Student: How can a small helical binder grip a surface that mixes greasy side chains with charged ones? The target is ribosome-binding factor A from Saprospirales.

Target sequence: MESKRQKQVGELIRRNMGIVLQQEGGYIYGTDPLVTVTTVKMSPDMSQAKIYLSVYNIDDKQNVILEIDQQLTRLRQSLAHRVKRHVRRIPEISFYLDDTLDEMYRLNALFNRIGSEEEE

Starting binder sequence: SLRKFYKRSAKSYFKRTKKALNKRKGGLGKELASVRKRYKSFIKNLNKMDEEDLREEFKALVRQAIAILTQ

Structure prediction before any mutation:
């Protein structure tokens, strides 16, 4: 179970990493992919932050994650600049693909296709 | 909230998958039972999962429906 502090810091990181990627992401993965931060999960000791990213407008979503991982130190520094007044320590960060909405879109499209075929 | 959204979405997907499977002739009772089992497990554990587990379990439910409906 996450503590109140874990949830507060996680939300702080989510908002601020979202801003960092909005400002800097184009230089990392180009302007075509749209990347959003969906969830941040803090480790119990607050030393690590798992940052889940949704990626849109591109097929090779894992390559976008790889490109972001290659800039991890830079992105952590940008995050640290934004949040250092609010946390005792800046956690180590890691990025993971969140494709949940993509899978929902696929299923919704499938349901719509099946419905259209039945009406014919 | 995220938890309420996934609950509503899972219920909707289960009903629509059930409807689609019931319209297919023959042999889909095993698939429907499997879909029902995963849905009921998801609802039973809904408030026990953290957000990471909740997301992964919901995604598994969605992927199951896709796999069954596209076979």
């Amino acid at each position: 179970m996450e503590s109140k502090r874990q949830k507060q810091v996680g939300e702080l990181i989510r908002r601020n990493m979202g801003i960092v990627l909005q400002q800097e992401g184009g230089y990392i993965y180009g302007t075509d992919p749209l990347v959003t931060v969906t969830t941040v999960k803090m480790s119990p000791d607050m030393s690590q932050a798992k940052i889940y990213l949704s990626v849109y407008n591109i097929d090779d979503k894992q390559n976008v994650i790889l490109e972001i991982d290659q800039q991890l130190t830079r992105l952590r520094q940008s995050l640290a600049h934004r949040v250092k007044r609010h946390v005792r320590r800046i956690p180590e960060i890691s990025f993971y693909l969140d494709d949940t909405l993509d899978e929902m879109y696929r299923l919704n499209a499938l349901f719509n296709r099946i419905g259209s075929e039945e009406e014919e | 909230s995220l938890r309420k959204f996934y609950k509503r979405s899972a219920k909707s997907y289960f009903k629509r998958t059930k409807k689609a499977l019931n319209k297919r002739k023959g042999g889909l009772g095993k698939e429907l039972a499997s879909v029902r089992k995963r849905y009921k497990s998801f609802i039973k554990n809904l408030n026990k999962m953290d957000e990471e587990d909740l997301r992964e379990e919901f995604k598994a439910l969605v992927r199951q429906a896709i796999a069954i409906l596209t076979q």

Tutor: It must cover the helical face bearing the target's M104, L107, L110 and F111 while accommodating acidic D98, D99 and E103 and the strand residues K41, K50 and Y52. The binder approaches with its first and third helices. Every structure and effect on binding here is computed, not measured.

Student: Is the Y13I/R55N/F58W/A65F design worth pursuing for binding?

Tutor: No, it is predicted to bind far worse, with no reliable pose. The binder gives up Y13's hydrogen bond to target N108 and R55's salt bridge to target D98. The larger rings at 58 and 65 might also crowd the target's helix.

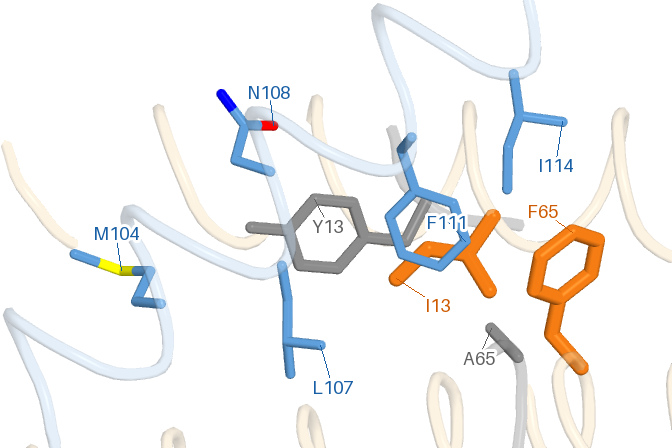
Y13I and A65F near target M104, L107, N108 and F111, with old side chains gray, new ones orange and target residues blue. Here and below, any dashes link polar atoms that lie close in one sampled model; the text counts only contacts that most of the models share.

Student: Is R16A/F58L/V62A predicted to bind more strongly?

Tutor: No, much more weakly, and its placement is uncertain. Each mutation shrinks a side chain that touches the target: R16 at F111, F58 at T100 and M104, and V62 at E103, M104 and L107. Too little surface probably gets buried.

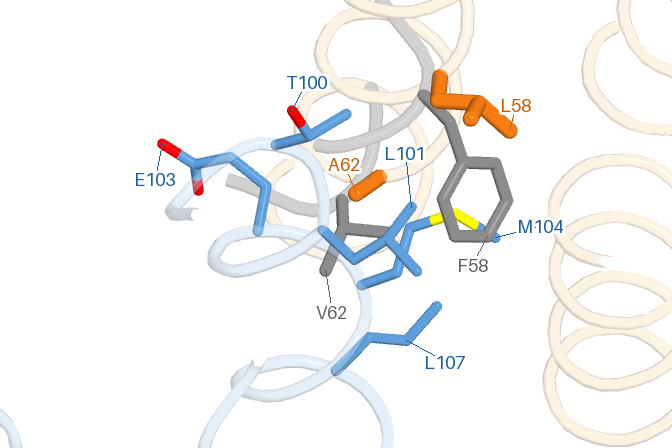
V62A and F58L beside target T100, E103, M104 and L107.

Student: How does L28F/R55M change binding?

Tutor: It boosts predicted binding and becomes the template, the design that further mutations build on. Binder R55 loses its bonds to target T39 and D98, while methionine lies against target Y52 and D98. A flexible, nonpolar chain may suit that aromatic neighbor, though L28F, in a loop off the interface, could contribute.

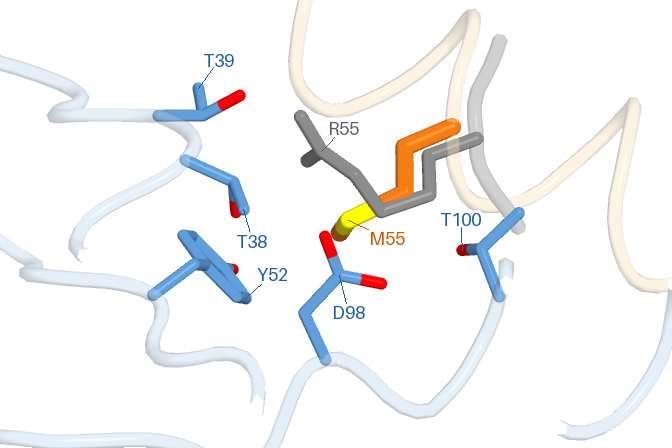
R55M among target T39, Y52 and D98.

Student: Tell me plainly whether D50N/K59R/R63V/I66A helps or harms.

Tutor: It harms predicted binding greatly. The binder's loop residue 50 loses its salt bridge to target K41. R59 pairs with target D99 and E103, as R63 does in the template, but A66 only grazes target R106 and L107, and binder L69 leaves L110. Rearranged charges apparently cannot offset the thinner packing.

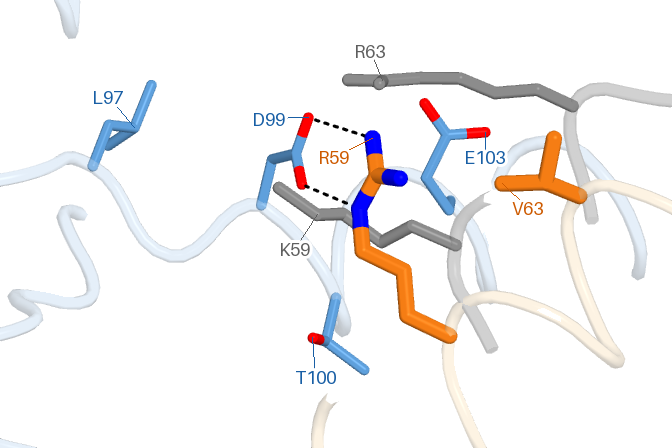
K59R and R63V facing target D99, T100 and E103.

Student: True or false: R16E/E52D strengthens binding.

Tutor: False; modelled binding gets much weaker. Binder E16 still touches target F111, but D52 loses the hold that E52 has on target K41, K50 and Y52, and binder D50 also lets go of K41. Aspartate, a carbon shorter, may not reach.

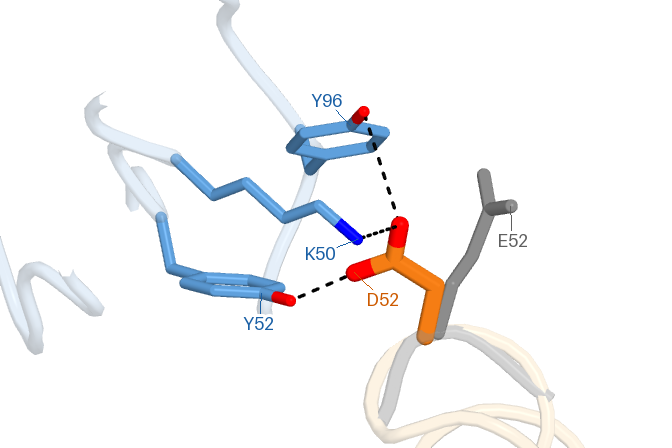
E52D near target K50 and Y52, with the old binder laid onto the new pose.

Student: Give me a call on S9K/K59R: keep, cut, or indifferent?

Tutor: Cut; expected binding worsens. On the binder's first helix, K9 gains contact with target M104, but nearby Y13 loses target N108. R59 keeps the salt bridge to target D99 yet leaves T100, so preserving charge need not preserve fit.

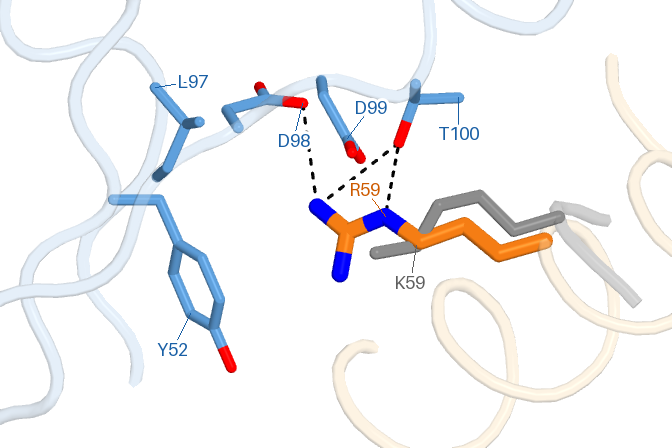
K59R beside target D99 and T100.

Student: Is R16D/M55R worth pursuing?

Tutor: No, its computed binding is far worse. Binder D16 still touches target F111, and R55 keeps the contacts with target Y52 and D98 while adding a salt bridge to D98. These contacts don't explain the drop.

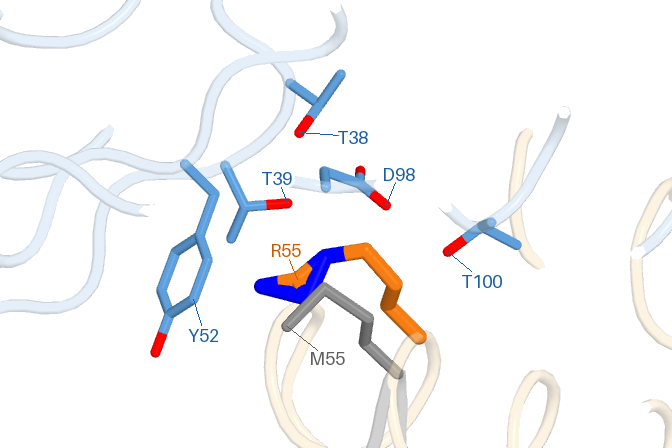
M55R near target Y52 and D98.

Student: Is S9L/F58V/K59T/I66T predicted to bind more strongly?

Tutor: No, far more weakly, without a trustworthy pose. Leucine adds bulk near target M104, but the binder's third helix loses the ring covering M104, the charge pairing with D99 and some hydrophobic surface against L107. Those losses plausibly dominate.

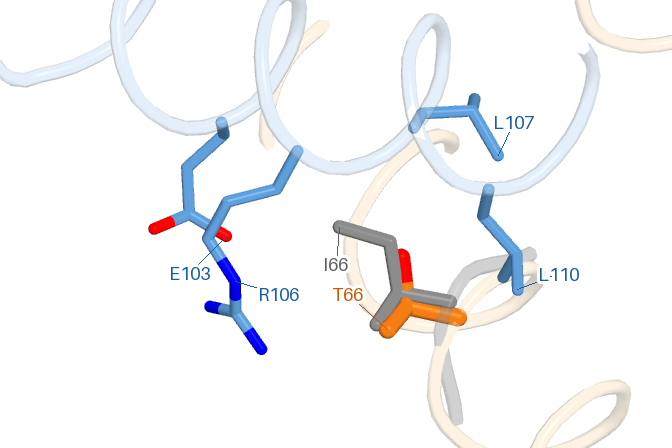
I66T near target R106 and L107, with the variant laid onto the template's pose.

Student: What does D50Y/M55F/I66T do to binding?

Tutor: It sharply erodes predicted binding, and no dependable complex emerges. Tyrosine cannot replace binder D50's salt bridge to target K41, a rigid ring may fit poorly where M55 meets target Y52, and threonine puts a hydroxyl near target L107. Any of these could be responsible.

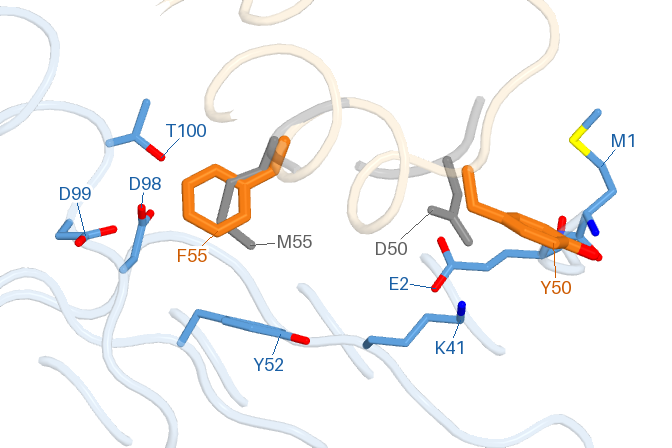
M55F and D50Y near target E2, K41, Y52 and D98, with the variant laid onto the template's pose.

Student: Does F5E/Y6Q/T17Y help or harm?

Tutor: It harms badly in the prediction, leaving the pose unresolved. Polar chains replace the first helix's rings over target M104 and T100, probably uncovering that patch. Tyrosine also adds bulk where binder T17 just brushes target F111.

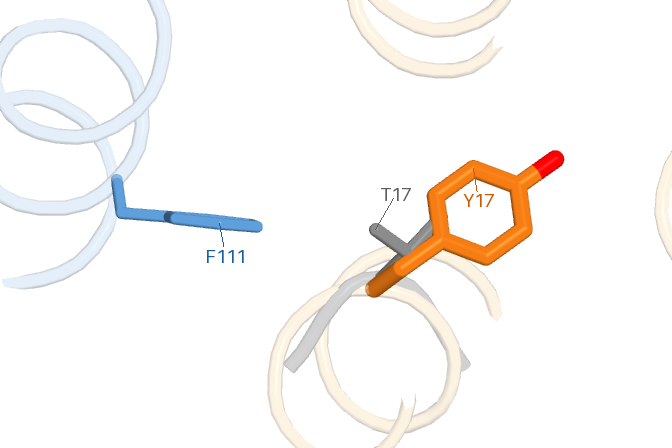
T17Y beside target F111, with the variant laid onto the template's pose.

Student: True or false: F5N/K48R/R63L strengthens binding.

Tutor: False; predicted binding falls steeply. Binder N5 loses target M104, and L63 touches target E103 but cannot form salt bridges with it or D99. R48, on the second helix, makes no lasting contact. Both hydrophobic cover and charge pairing appear to suffer.

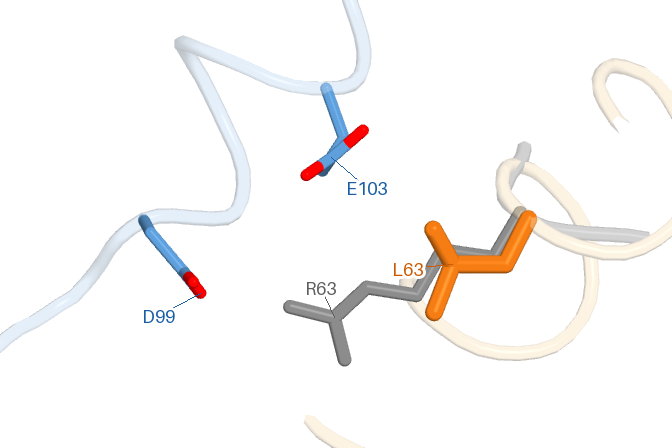
R63L facing target D99 and E103.

Student: Keep, cut, or indifferent on S9N/Y13D/A20I/A65I?

Tutor: Keep; modelled binding improves, making this the template. Both new isoleucines reach target F111, with I20 also against I114 and I65 against L107. N9 meets target M104. D13 gives up tyrosine's contacts with M104 and N108, but binder R16 now hydrogen-bonds to target N108 and N112. The smaller residue 13 may make room for its neighbors, though no mutation is isolated.

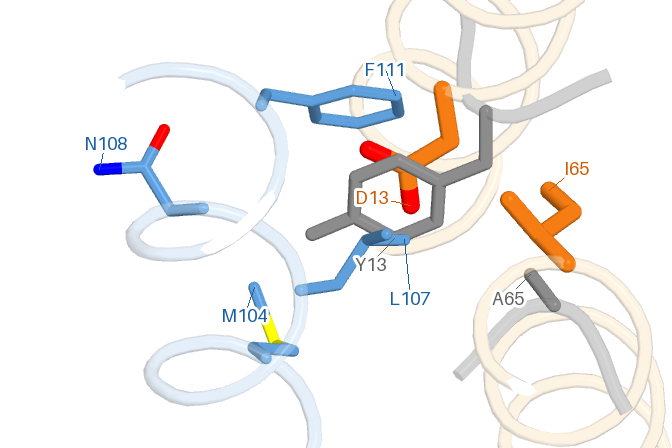
Y13D and A65I around target M104, L107, N108 and F111.

Student: Is D13Y/E51L/M55R worth pursuing?

Tutor: No, it is expected to bind far worse. Binder Y13 regains target N108, but R16 loses its hydrogen bonds and I65 loses target F111, suggesting competition for space. R55 bonds to target T39 and D98, evidently without compensating, and L51 makes no lasting contact.

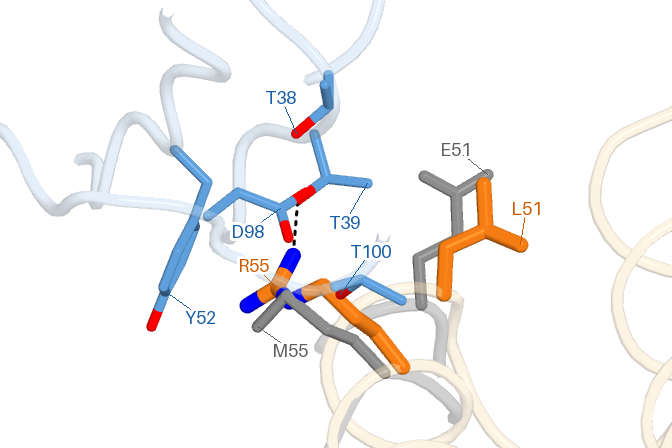
M55R and E51L near target T39, Y52 and D98.

Student: Is N9S/I65Q predicted to bind more strongly?

Tutor: No, much more weakly, with no convincing pose. Serine shortens the binder's reach toward target M104, and glutamine brings a polar amide to target L107 and F111, which probably prefer isoleucine's hydrocarbon.

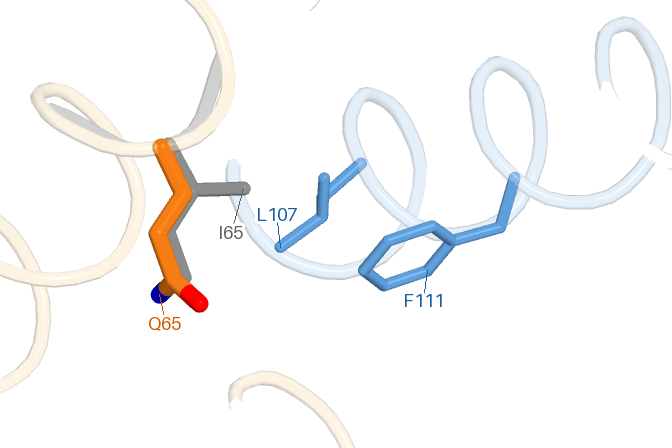
I65Q beside target L107 and F111, with the variant laid onto the template's pose.

Student: How does D13Y/I20A/V35L/K59L change binding?

Tutor: It erodes computed binding severely. With tyrosine at 13, binder R16 again loses its hydrogen bonds and I65 its contact with target F111. A20 falls short of target F111 and I114, and L59 trades the salt bridge to target D99 for a touch on E103. L35 sits off the interface.

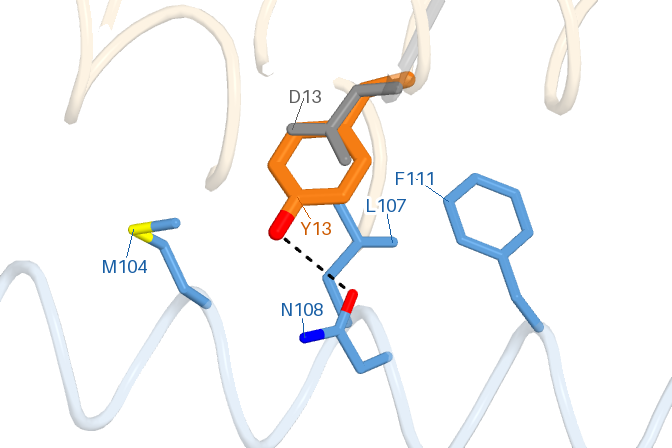
D13Y among target M104, L107, N108 and F111.

Student: Does E51L/E56F help or harm?

Tutor: It helps predicted binding and becomes the template. Early in the third helix, F56 rests against target Y52, whereas glutamate has no stable partner. L51, like E51, only skims target T39. The aromatic contact is the likelier cause, although the mutations come together.

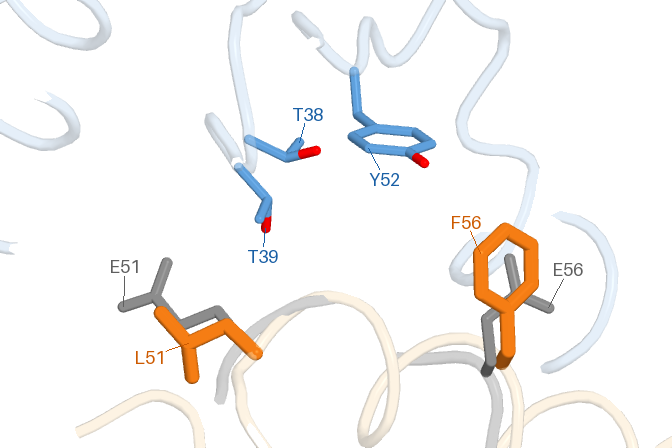
E51L and E56F near target T39 and Y52.

Student: True or false: T17I/M55R/F56E strengthens binding.

Tutor: False; modelled binding is much weaker. Binder I17 gains target F111 and R55 bonds to target T39 and D98, but residue 56 loses target Y52, and binder E52 switches its salt bridge from target K50 to K41. Nonpolar cover around Y52 seems worth more than the added polar bonds.

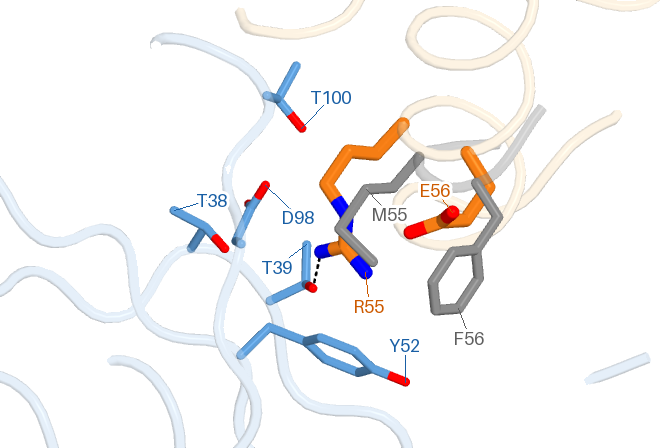
M55R and F56E around target T39, Y52 and D98.

Student: What is your call on N22K/F42L/I66Y?

Tutor: Keep; predicted binding improves, so it becomes the template. Binder Y66 retains target R106 and L107 and extends to L110, although binder R63 loses its salt bridge to target D99. The broader ring may cover this helix better. K22 and L42 make no lasting target contact, but could act through the fold.

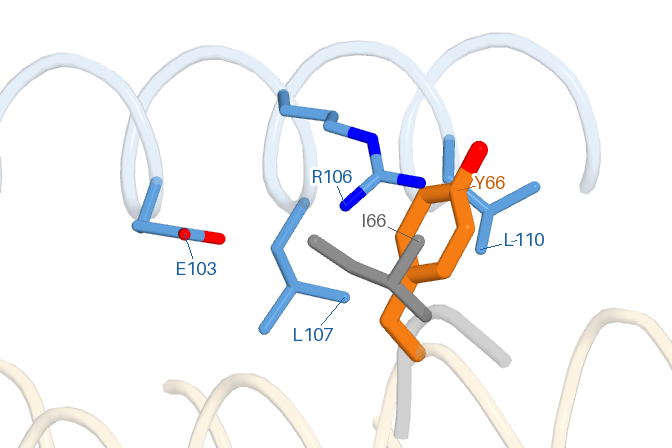
I66Y against target R106, L107 and L110.

Student: Which design is best overall?

Tutor: That one, predicted to bind far better than the start, with a confidently modelled interface. It combines L28F/R55M, S9N/Y13D/A20I/A65I, E51L/E56F and N22K/F42L/I66Y.

Final binder sequence: SLRKFYKRNAKSDFKRTKKILKKRKGGFGKELASVRKRYKSLIKNLNKMDLEDLMFEFKALVRQIYAILTQ

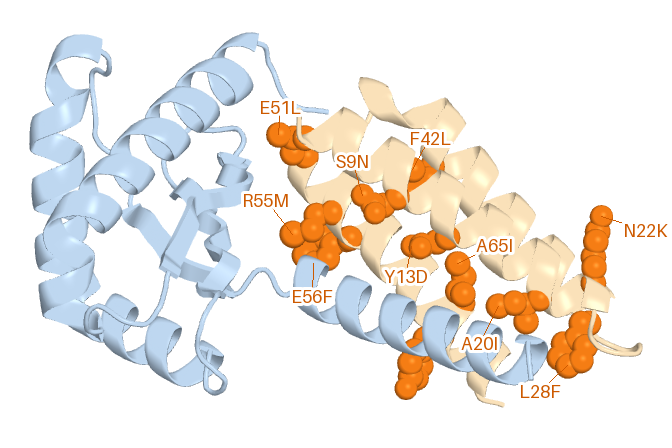
The final complex, with the target pale blue, the binder pale orange and side chains that differ from the start as orange spheres.

Student: So what does this target want from a binder?

Tutor: The predictions favor broad hydrophobic cover of its helix. Binder F5 and F58 cover target M104, while V62, I65 and Y66 surround L107, and I20 and L69 meet F111 and I114. With those isoleucines present, a small D13 appears to let binder R16 reach target N108 and N112. Beside target Y52, methionine at 55 and an aromatic at 56 are favored.

Around that core, they favor matched charges: binder D50 with target K41, E52 with target K50, K59 with D99, R63 with E103 and K23 with E118.

They argue against shrinking the core side chains or making them polar, shortening binder E52, reversing the charge at 16, or restoring arginine at 55 or tyrosine at 13. Every design changes several positions, so each preference remains an inference.